# Reshaping an antibody against a DUF309 protein

The antibody Fv studied here covers a largely helical surface of a DUF309 domain-containing protein from Chloroflexota, where charged, polar and hydrophobic side chains lie together.

Target sequence: MPPHAVDGIRLFNAGQYWRAHEALEAAWREEPGAVRDLYRGILQAGVVYLHIERGNLPGALKVYHRCRRWLALYPDVCRGVDVAKLRLDLDHAVEEARRLGVNGIGEFDRALFKPVEVR

Starting antibody: VH: EVQLVQSGAEVKKPGESLKISCKGSGYTFTDYSIGWVRQMPGKGLEWMGDIYPEESVATYSEKFKVQVTISADKSISTAYLQWSSLKASDTAMYYCARELEDWDSPAEHGFDYWGQGTLVTVSS VL: DIVMTQTPLSLSVTPGQPASISCRSSQSLDDSNGFETFHWYLQKPGQSPQLLIYKVSNRASGVPDRFSGSGSGTDFTLKISRVEAEDVGVYYCSQEYLQYTTFGQGTKVEIK

This is the structural model for those sequences.
């Protein structure tokens, strides 16, 4: 994996989703090949969690739908990233955010924000 | 071409219900929020709320959250603004507008396309 | 609740001359996490509003380069380098924060 993608995933796993977004965007810009939008999918997963942290349920849901379209293009493991786990973890977090709704999202359990696994 | 086409002008009496519509075309309707904006005669713009049609999740201005209902029917690419009981003070122009988003950024980019407006007149 | 205050409320301009409109927010918009954004709209007589400038300084599609936006923190400015007859209307500033939008009260621009 390119250095910016490694840094982006490390920042994501440290819960620093804004900084992870910047690093993964750089990886996306520099990638000429078909894997380019894997980095976009990972970056958008972090943006979903960032919106949930800020209590913005509509923003989280909009980015989630876009993110799932990118991640659906890739096999369960791609460039060492466990994409199947990322999809499942993202779905679980978003389902809880939906359940809480606009008025309850401030009580969201951050433990549902799982790390991206690299194999 | 992106277009938002609103339902026609309405003349109503106090206490009547009303549902006005905003139909989006030329883009993937479910990808964008639709906002509703009120303009009272001779006054400025007031944001009323938004809806994200894919999830039917609405956000309301504090001023309007008990006054109106915002909804959408994604199967026909249409957003709605609805009153259960109109008041004379509801007389205004009502605009729908599409909210532009930066998909790779947490920020939103304002309202890039606007409907033509629906004039609602409420009088005895 | 953020309040957006525009000055002047009315502006009369000779054609070809510059114009400047100020907008002040009640809270700083410099939060570095990108959740607060600032925009300008124009409502021409008898028309719907149209997006003019988004994210402080970016011109919307089809907007002439005589329009420019700038600012940070609490203070934002729209400039028109040379006002033309088609630029008449009411200019609104706005901010967005986590889906919530607030408009300024408007600045009416007229040709004298």
């Amino acid at each position: 994996m390119p250095p910016h993608a490694v840094d982006g995933i490390r920042l994501f796993n440290a819960g620093q989703y804004w900084r992870a977004h910047e690093a993964l965007e750089a990886a996306w810009r520099e990638e000429p090949g078909a894997v380019r939008d894997l980095y976009r999918g990972i970056l958008q997963a972090g943006v979903v969690y960032l919106h949930i942290e800020r209590g913005n349920l509509p923003g989280a849901l909009k980015v989630y739908h876009r993110c799932r379209r990118w991640l659906a293009l890739y096999p369960d493991v791609c460039r060492g990233v466990d994409v199947a786990k990322l999809r499942l973890d993202l779905d679980h977090a978003v389902e809880e955010a939906r359940r809480l709704g606009v008025n309850g999202i401030g009580e969201f359990d951050r433990a549902l924000f799982k790390p991206v696994e690299v194999r | 071409e992106v277009q938002l086409v609103q339902s026609g002008a309405e003349v109503k009496k106090p206490g009547e219900s009303l549902k006005i519509s905003c139909k989006g075309s030329g883009y993937t309707f479910t990808d964008y929020s639709i906002g509703w904006v009120r303009q009272m005669p001779g006054k400025g713009l007031e944001w009323m709320g938004d809806i994200y049609p894919e999830e039917s999740v609405a956000t309301y201005s504090e001023k309007f959250k008990v006054q109106v209902t915002i909804s959408a029917d994604k199967s026909i690419s249409t957003a709605y603004l609805q009153w259960s009981s109109l008041k004379a003070s509801d007389t205004a122009m009502y605009y729908c507008a599409r909210e532009l988003e930066d998909w790779d950024s947490p920020a939103e980019h304002g309202f890039d396309y606007w409907g033509q407006g629906t004039l609602v007149t409420v009088s005895s | 609740d953020i309040v957006m205050t525009q000055t002047p409320l009315s502006l009369s301009v000779t054609p070809g001359q510059p114009a400047s409109i100020s907008c002040r927010s009640s809270q700083s918009l410099d939060d570095s996490n990108g959740f607060e954004t600032f925009h300008w709209y124009l409502q021409k007589p008898g028309q719907s509003p149209q997006l003019l400038i988004y994210k402080v300084s970016n011109r919307a599609s089809g907007v002439p380069d005589r329009f420019s936006g700038s600012g940070s923190g609490t203070d934002f400015t729209l400039k028109i380098s040379r006002v033309e007859a088609e630029d008449v209307g009411v200019y609104y500033c706005s901010q967005e924060y986590l889906q919530y939008t607030t408009f300024g009260q408007g600045t009416k621009v007229e040709i004298k």

All structures and outcomes here are computed, with binding judged by scoring predicted interfaces rather than by measurement. Each variant is compared with the incumbent, the best design so far. Numbering is sequential along each chain, and residues without a heavy-chain or light-chain label belong to the target.

## Heavy-chain W103D and light-chain F35L

Q: Heavy-chain W103 rests against R66 and makes a backbone hydrogen bond to Q44, while light-chain F35 touches L50, H51 and R54. What happens when aspartate and leucine replace them?

A: The modelled interface improves, and this variant becomes the incumbent. The aspartate keeps the backbone bond and forms salt bridges with R40 and R66, while the leucine retains only L50. An acid probably suits these arginines, though the substitutions' effects cannot be separated.

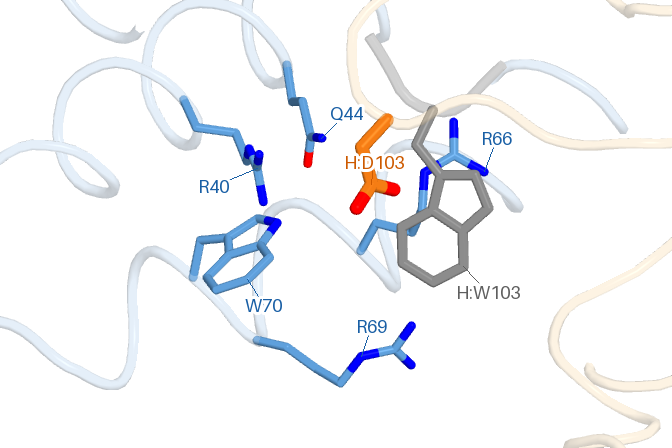
Heavy-chain W103D near R40, Q44 and R66, with the old side chain gray, the new one orange and target residues blue. Dashes in these pictures mark polar contacts in a single prediction; a bond that most other predictions lack is treated as absent in the text.

## Heavy-chain V57Y and D103W, light-chain L98T

Q: Heavy-chain V57 touches P58, heavy-chain D103 bridges R40 and R66, and light-chain L98 lies against R54 and N56. How do tyrosine, tryptophan and threonine compare?

A: They are far inferior by the score. The tyrosine adds L57 and L61, but the tryptophan trades its salt bridges for contact with L43, and the threonine finds no lasting partner. Those losses plausibly outweigh the added packing.

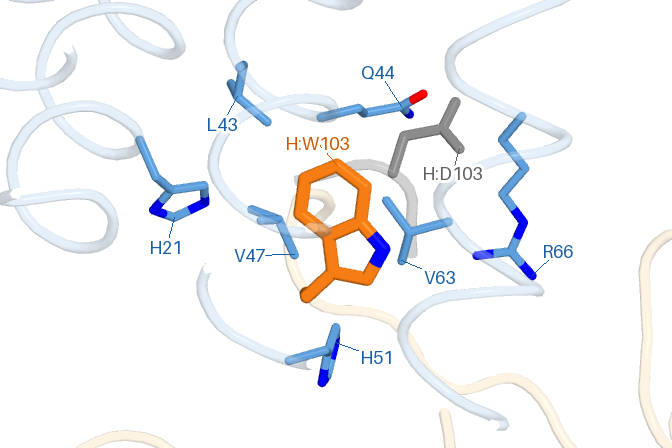
Heavy-chain D103W near L43, Q44 and R66, with the old binder laid onto the new pose.

## Heavy-chain S33D, light-chain N33G and L35F

Q: Heavy-chain S33 hydrogen-bonds to K62, light-chain N33 grazes W18, L50 and R54, and light-chain L35 touches L50. What do aspartate, glycine and phenylalanine bring?

A: The combination is predicted to be deleterious. The aspartate pairs with K62 and the phenylalanine regains H51 and R54, while the glycine remains peripheral. However, heavy-chain P106 loses H21 and V47, which may offset these gains.

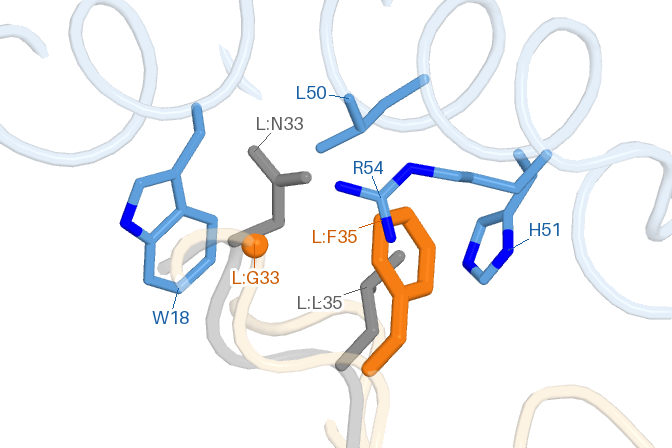
Light-chain L35F and N33G beside W18, L50, H51 and R54.

## Heavy-chain H109L, light-chain E36H and E96R

Q: None of the residues being replaced touches the target consistently. Does changing them matter?

A: The variant outperforms the incumbent in silico and replaces it. The leucine and histidine make no stable contact, and the arginine sits near the similarly charged K62. Heavy-chain E108 exchanges its K62 salt bridge for a hydrogen bond to N56. These contacts do not explain the gain.

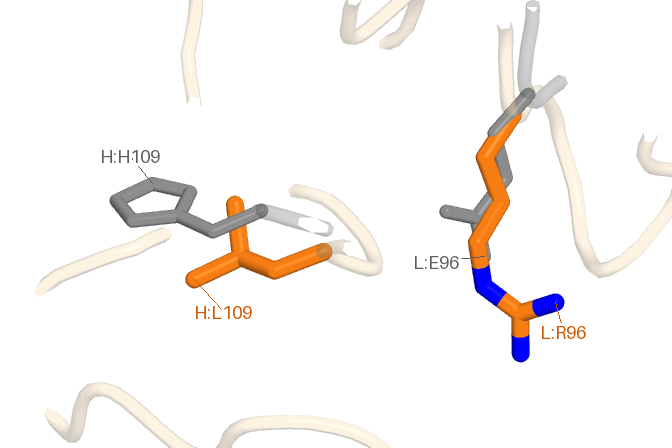
Light-chain E96R and heavy-chain H109L, with no target residue close enough to draw.

## Heavy-chain D103W, light-chain L35M and Q99P

Q: Heavy-chain D103 now engages R40, Q44, R66 and W70, and light-chain L35 touches L50 and H51. Light-chain Q99 hydrogen-bonds to N56 and K62 and rests on P58. What follows from tryptophan, methionine and proline?

A: The modelled interface deteriorates. The tryptophan lies against K62 and R66, the methionine meets R54, and the proline only brushes N56. Losing the R40 salt bridge and the hydrogen bonds is a likely cause.

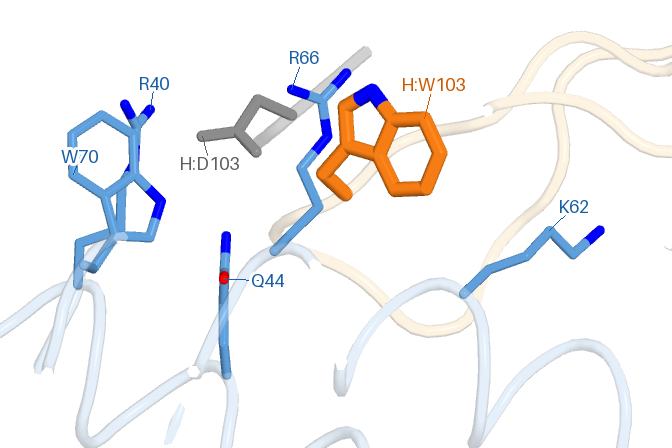
Heavy-chain D103W among R40, Q44, K62, R66 and W70.

## Heavy-chain E99G and light-chain L35S

Q: Heavy-chain E99 forms a salt bridge with K62, and light-chain L35 covers L50 and H51. What if both shrink?

A: The pair is predicted to weaken binding. The glycine lets go of K62, although heavy-chain E101 takes over, and the serine hydrogen-bonds to R54. The cost may lie partly elsewhere: heavy-chain D103 loses its R40 bridge, and heavy-chain P106 shifts from H21 and V47 to L50.

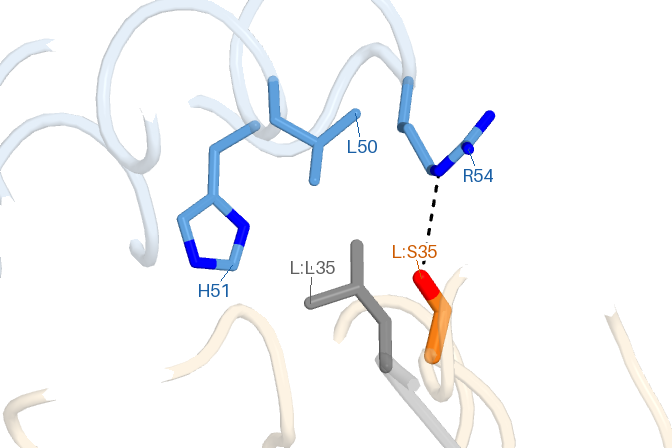
Light-chain L35S beside L50, H51 and R54.

## Heavy-chain S33F and S105L, light-chain Y97D

Q: Heavy-chain S33 hydrogen-bonds to K62, heavy-chain S105 makes a backbone bond to R66, and light-chain Y97 skims R54. How do phenylalanine, leucine and aspartate fare?

A: The set is predicted to be neutral, so the incumbent stays. The phenylalanine covers P58 and K62, the leucine reaches W18 and H21, and the aspartate has no regular partner. Heavy-chain P106 loses W18 and H21, suggesting that packing is merely redistributed.

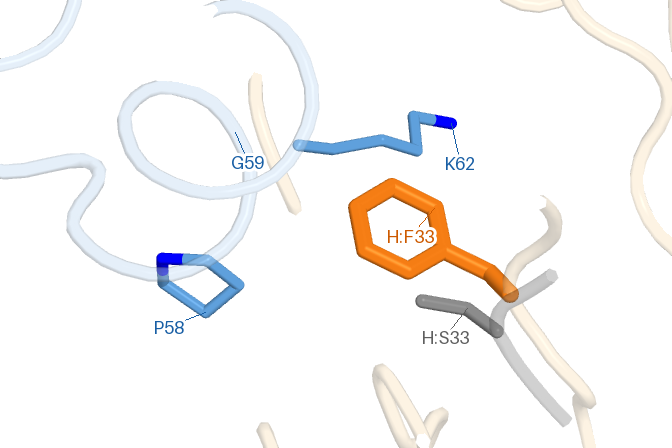
Heavy-chain S33F near P58, G59 and K62.

## Light-chain S32D

Q: Light-chain S32 makes only glancing contact with R54. What does aspartate do here?

A: It is predicted to strengthen binding and is carried forward into the incumbent. The aspartate settles against R54 and forms a salt bridge. As the sole substitution it earns the credit, probably because its carboxylate complements the arginine's positive charge.

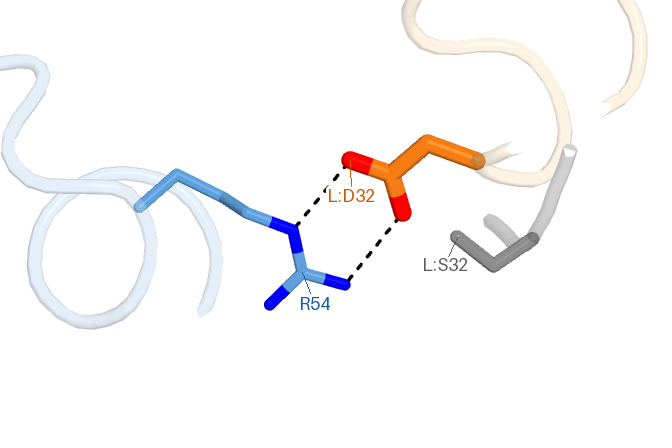
Light-chain S32D beside R54.

## Heavy-chain D103F and light-chain N33W

Q: Heavy-chain D103 bonds with R40, Q44 and W70 and touches R66, while light-chain N33 rests on W18. What if both become aromatic?

A: The modelled interface deteriorates sharply. The phenylalanine keeps Q44 and R66 but loses R40 and W70. The tryptophan touches W18 and R54, while light-chain D32 loses its packing against R54. Removing one acid and crowding another could explain the drop.

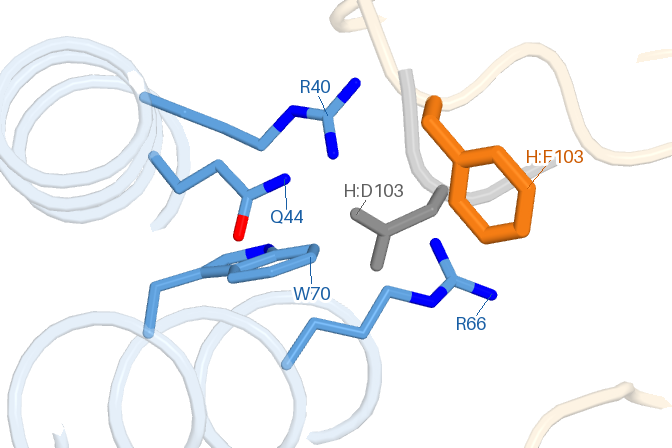
Heavy-chain D103F among R40, Q44, R66 and W70.

## Heavy-chain S33D and light-chain N33I

Q: Heavy-chain S33 hydrogen-bonds to K62, and light-chain N33 contacts W18. How does the interface respond to aspartate and isoleucine?

A: The variant underperforms in silico. The aspartate bridges to K62 and the isoleucine touches W18 and R54, but heavy-chain D103 loses W70 and heavy-chain V57 loses L57. As with the earlier heavy-chain S33D variant, local gains may come at the expense of the wider fit.

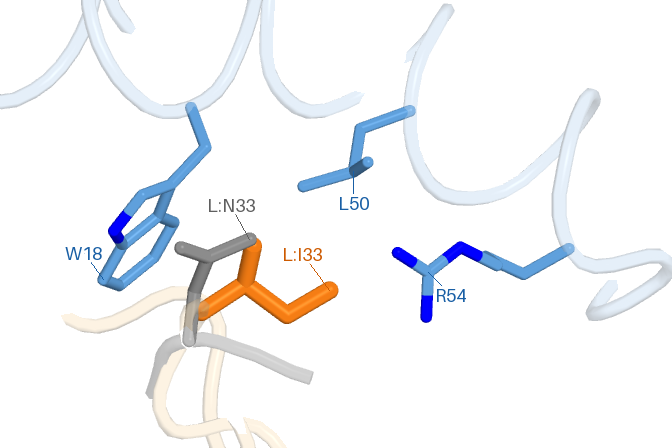
Light-chain N33I near W18, L50 and R54.

## Light-chain G34Y and L98E

Q: Light-chain G34 scarcely reaches W18, and light-chain L98 lies against R54 and N56. What comes of tyrosine and glutamate?

A: The result is inferior by the score. The glutamate pairs with R54 and keeps N56, while the tyrosine makes no lasting contact. Light-chain D32 loses packing against R54, and light-chain L35 loses L50. Perhaps another acid adds little to an arginine that already has one.

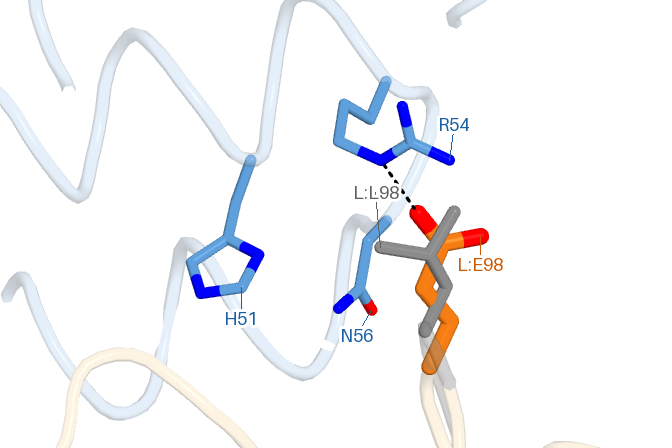
Light-chain L98E near H51, R54 and N56.

## Heavy-chain E55G, E99L and S105R

Q: Heavy-chain E55 touches L61, hydrogen-bonds to H65 and bridges to R98. Heavy-chain E99 pairs with K62, and heavy-chain S105 makes a backbone bond to R66. Where do glycine, leucine and arginine lead?

A: They are predicted to be strongly deleterious. The glycine and leucine keep only faint contacts, and the arginine pairs with E25 but approaches the positive R29. Heavy-chain D103 also loses its bonds to R40 and W70. Removing acids while adding a base probably suits this basic surface poorly.

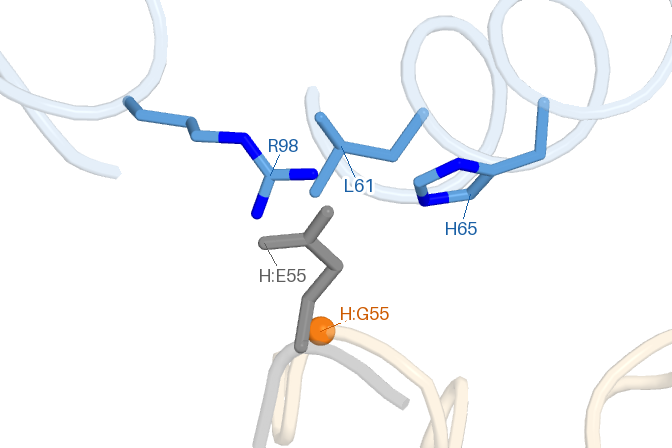
Heavy-chain E55G near L61, H65 and R98.

## Heavy-chain D103E

Q: Heavy-chain D103 engages R40, Q44, R66 and W70. Does lengthening the acid by one carbon matter?

A: The variant is about level by the score, and the incumbent remains. The glutamate lacks the R40 salt bridge but keeps Q44, R66 and W70, adding a backbone bond to R66. The site appears to accept either acid.

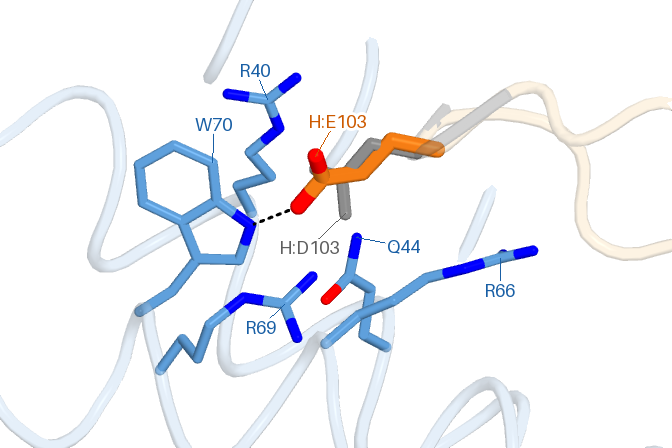
Heavy-chain D103E among R40, Q44, R66 and W70.

## Heavy-chain D103W, light-chain D32S and Q99V

Q: Heavy-chain D103 holds that same network, light-chain D32 pairs with R54, and light-chain Q99 hydrogen-bonds to N56 and K62. What happens with tryptophan, serine and valine?

A: Together they are predicted to weaken binding. Each new residue only grazes the target. The lost salt bridges and hydrogen bonds are the likely reason, though their shares are unknown.

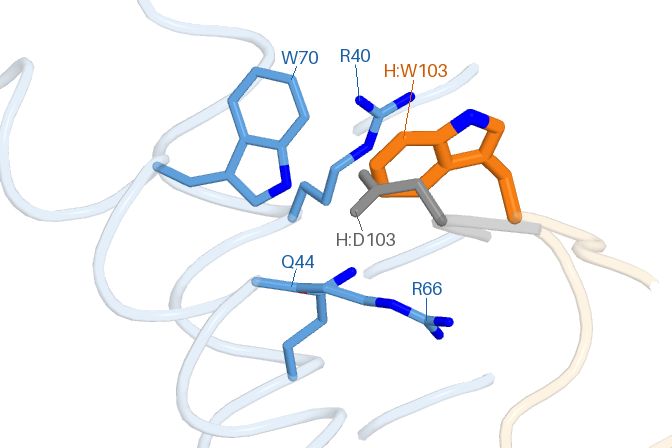
Heavy-chain D103W near R40, Q44, R66 and W70.

## Heavy-chain A58W

Q: Heavy-chain A58 just brushes V102. What does a much larger side chain do?

A: The substitution is predicted to be neutral and is not kept. The tryptophan lies against V102, and heavy-chain V57 gains L61 and V102. Extra hydrophobic contact here apparently counts for little.

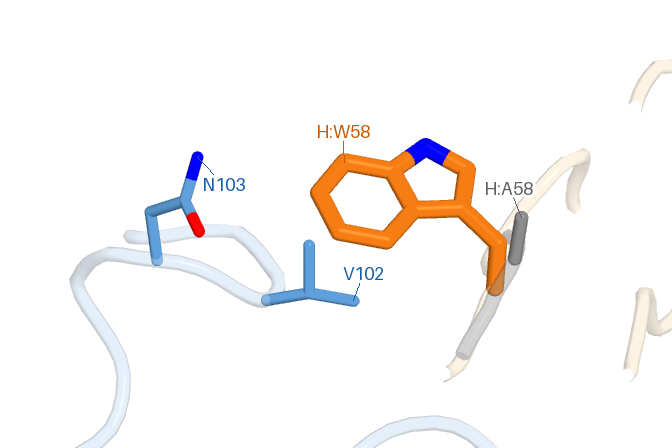
Heavy-chain A58W beside V102 and N103.

## What the target wants from a binder

The best design carries heavy-chain W103D and H109L with light-chain S32D, F35L, E36H and E96R. It is far superior to the start by the score, and its interface is confidently predicted.

Final antibody: VH: EVQLVQSGAEVKKPGESLKISCKGSGYTFTDYSIGWVRQMPGKGLEWMGDIYPEESVATYSEKFKVQVTISADKSISTAYLQWSSLKASDTAMYYCARELEDDDSPAELGFDYWGQGTLVTVSS VL: DIVMTQTPLSLSVTPGQPASISCRSSQSLDDDNGLHTFHWYLQKPGQSPQLLIYKVSNRASGVPDRFSGSGSGTDFTLKISRVEAEDVGVYYCSQRYLQYTTFGQGTKVEIK

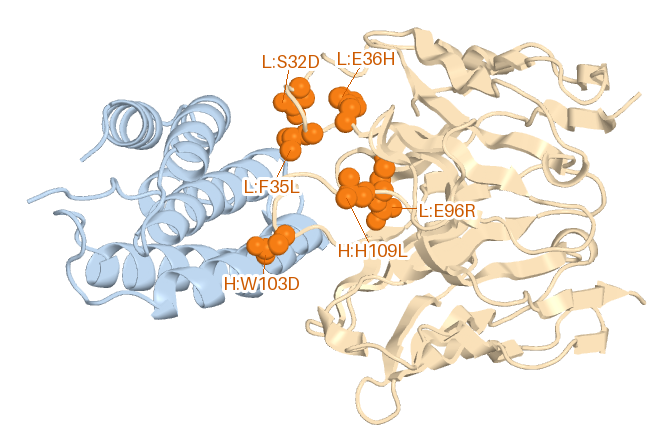
The whole final complex, target pale blue and binder pale orange, with side chains that differ from the start as orange spheres.

The predictions favor well-placed acids facing the target's basic residues. The clearest case is light-chain D32 against R54. Heavy-chain position 103 accepts aspartate or glutamate near R40, R66 and W70. Heavy-chain E55, E99, E101 and D104 pair with R98, K62, R66 and R40 respectively, though none is tested alone.

Around these charges, the favored model places heavy-chain P106 against W18, H21 and V47, and the aromatic heavy-chain Y52 against L61, K62 and H65. Light-chain L35 and L98 provide mid-sized hydrophobic packing, while the polar heavy-chain S33 and light-chain Q99 supply hydrogen bonds.

The predictions disfavor combinations that put an aromatic at heavy-chain 103, remove the acids at heavy-chain 55 or 99, or make light-chain 99 nonpolar. They also caution against adding acids indiscriminately: variants with heavy-chain S33D or light-chain L98E gain a salt bridge, yet lose packing elsewhere and underperform in silico.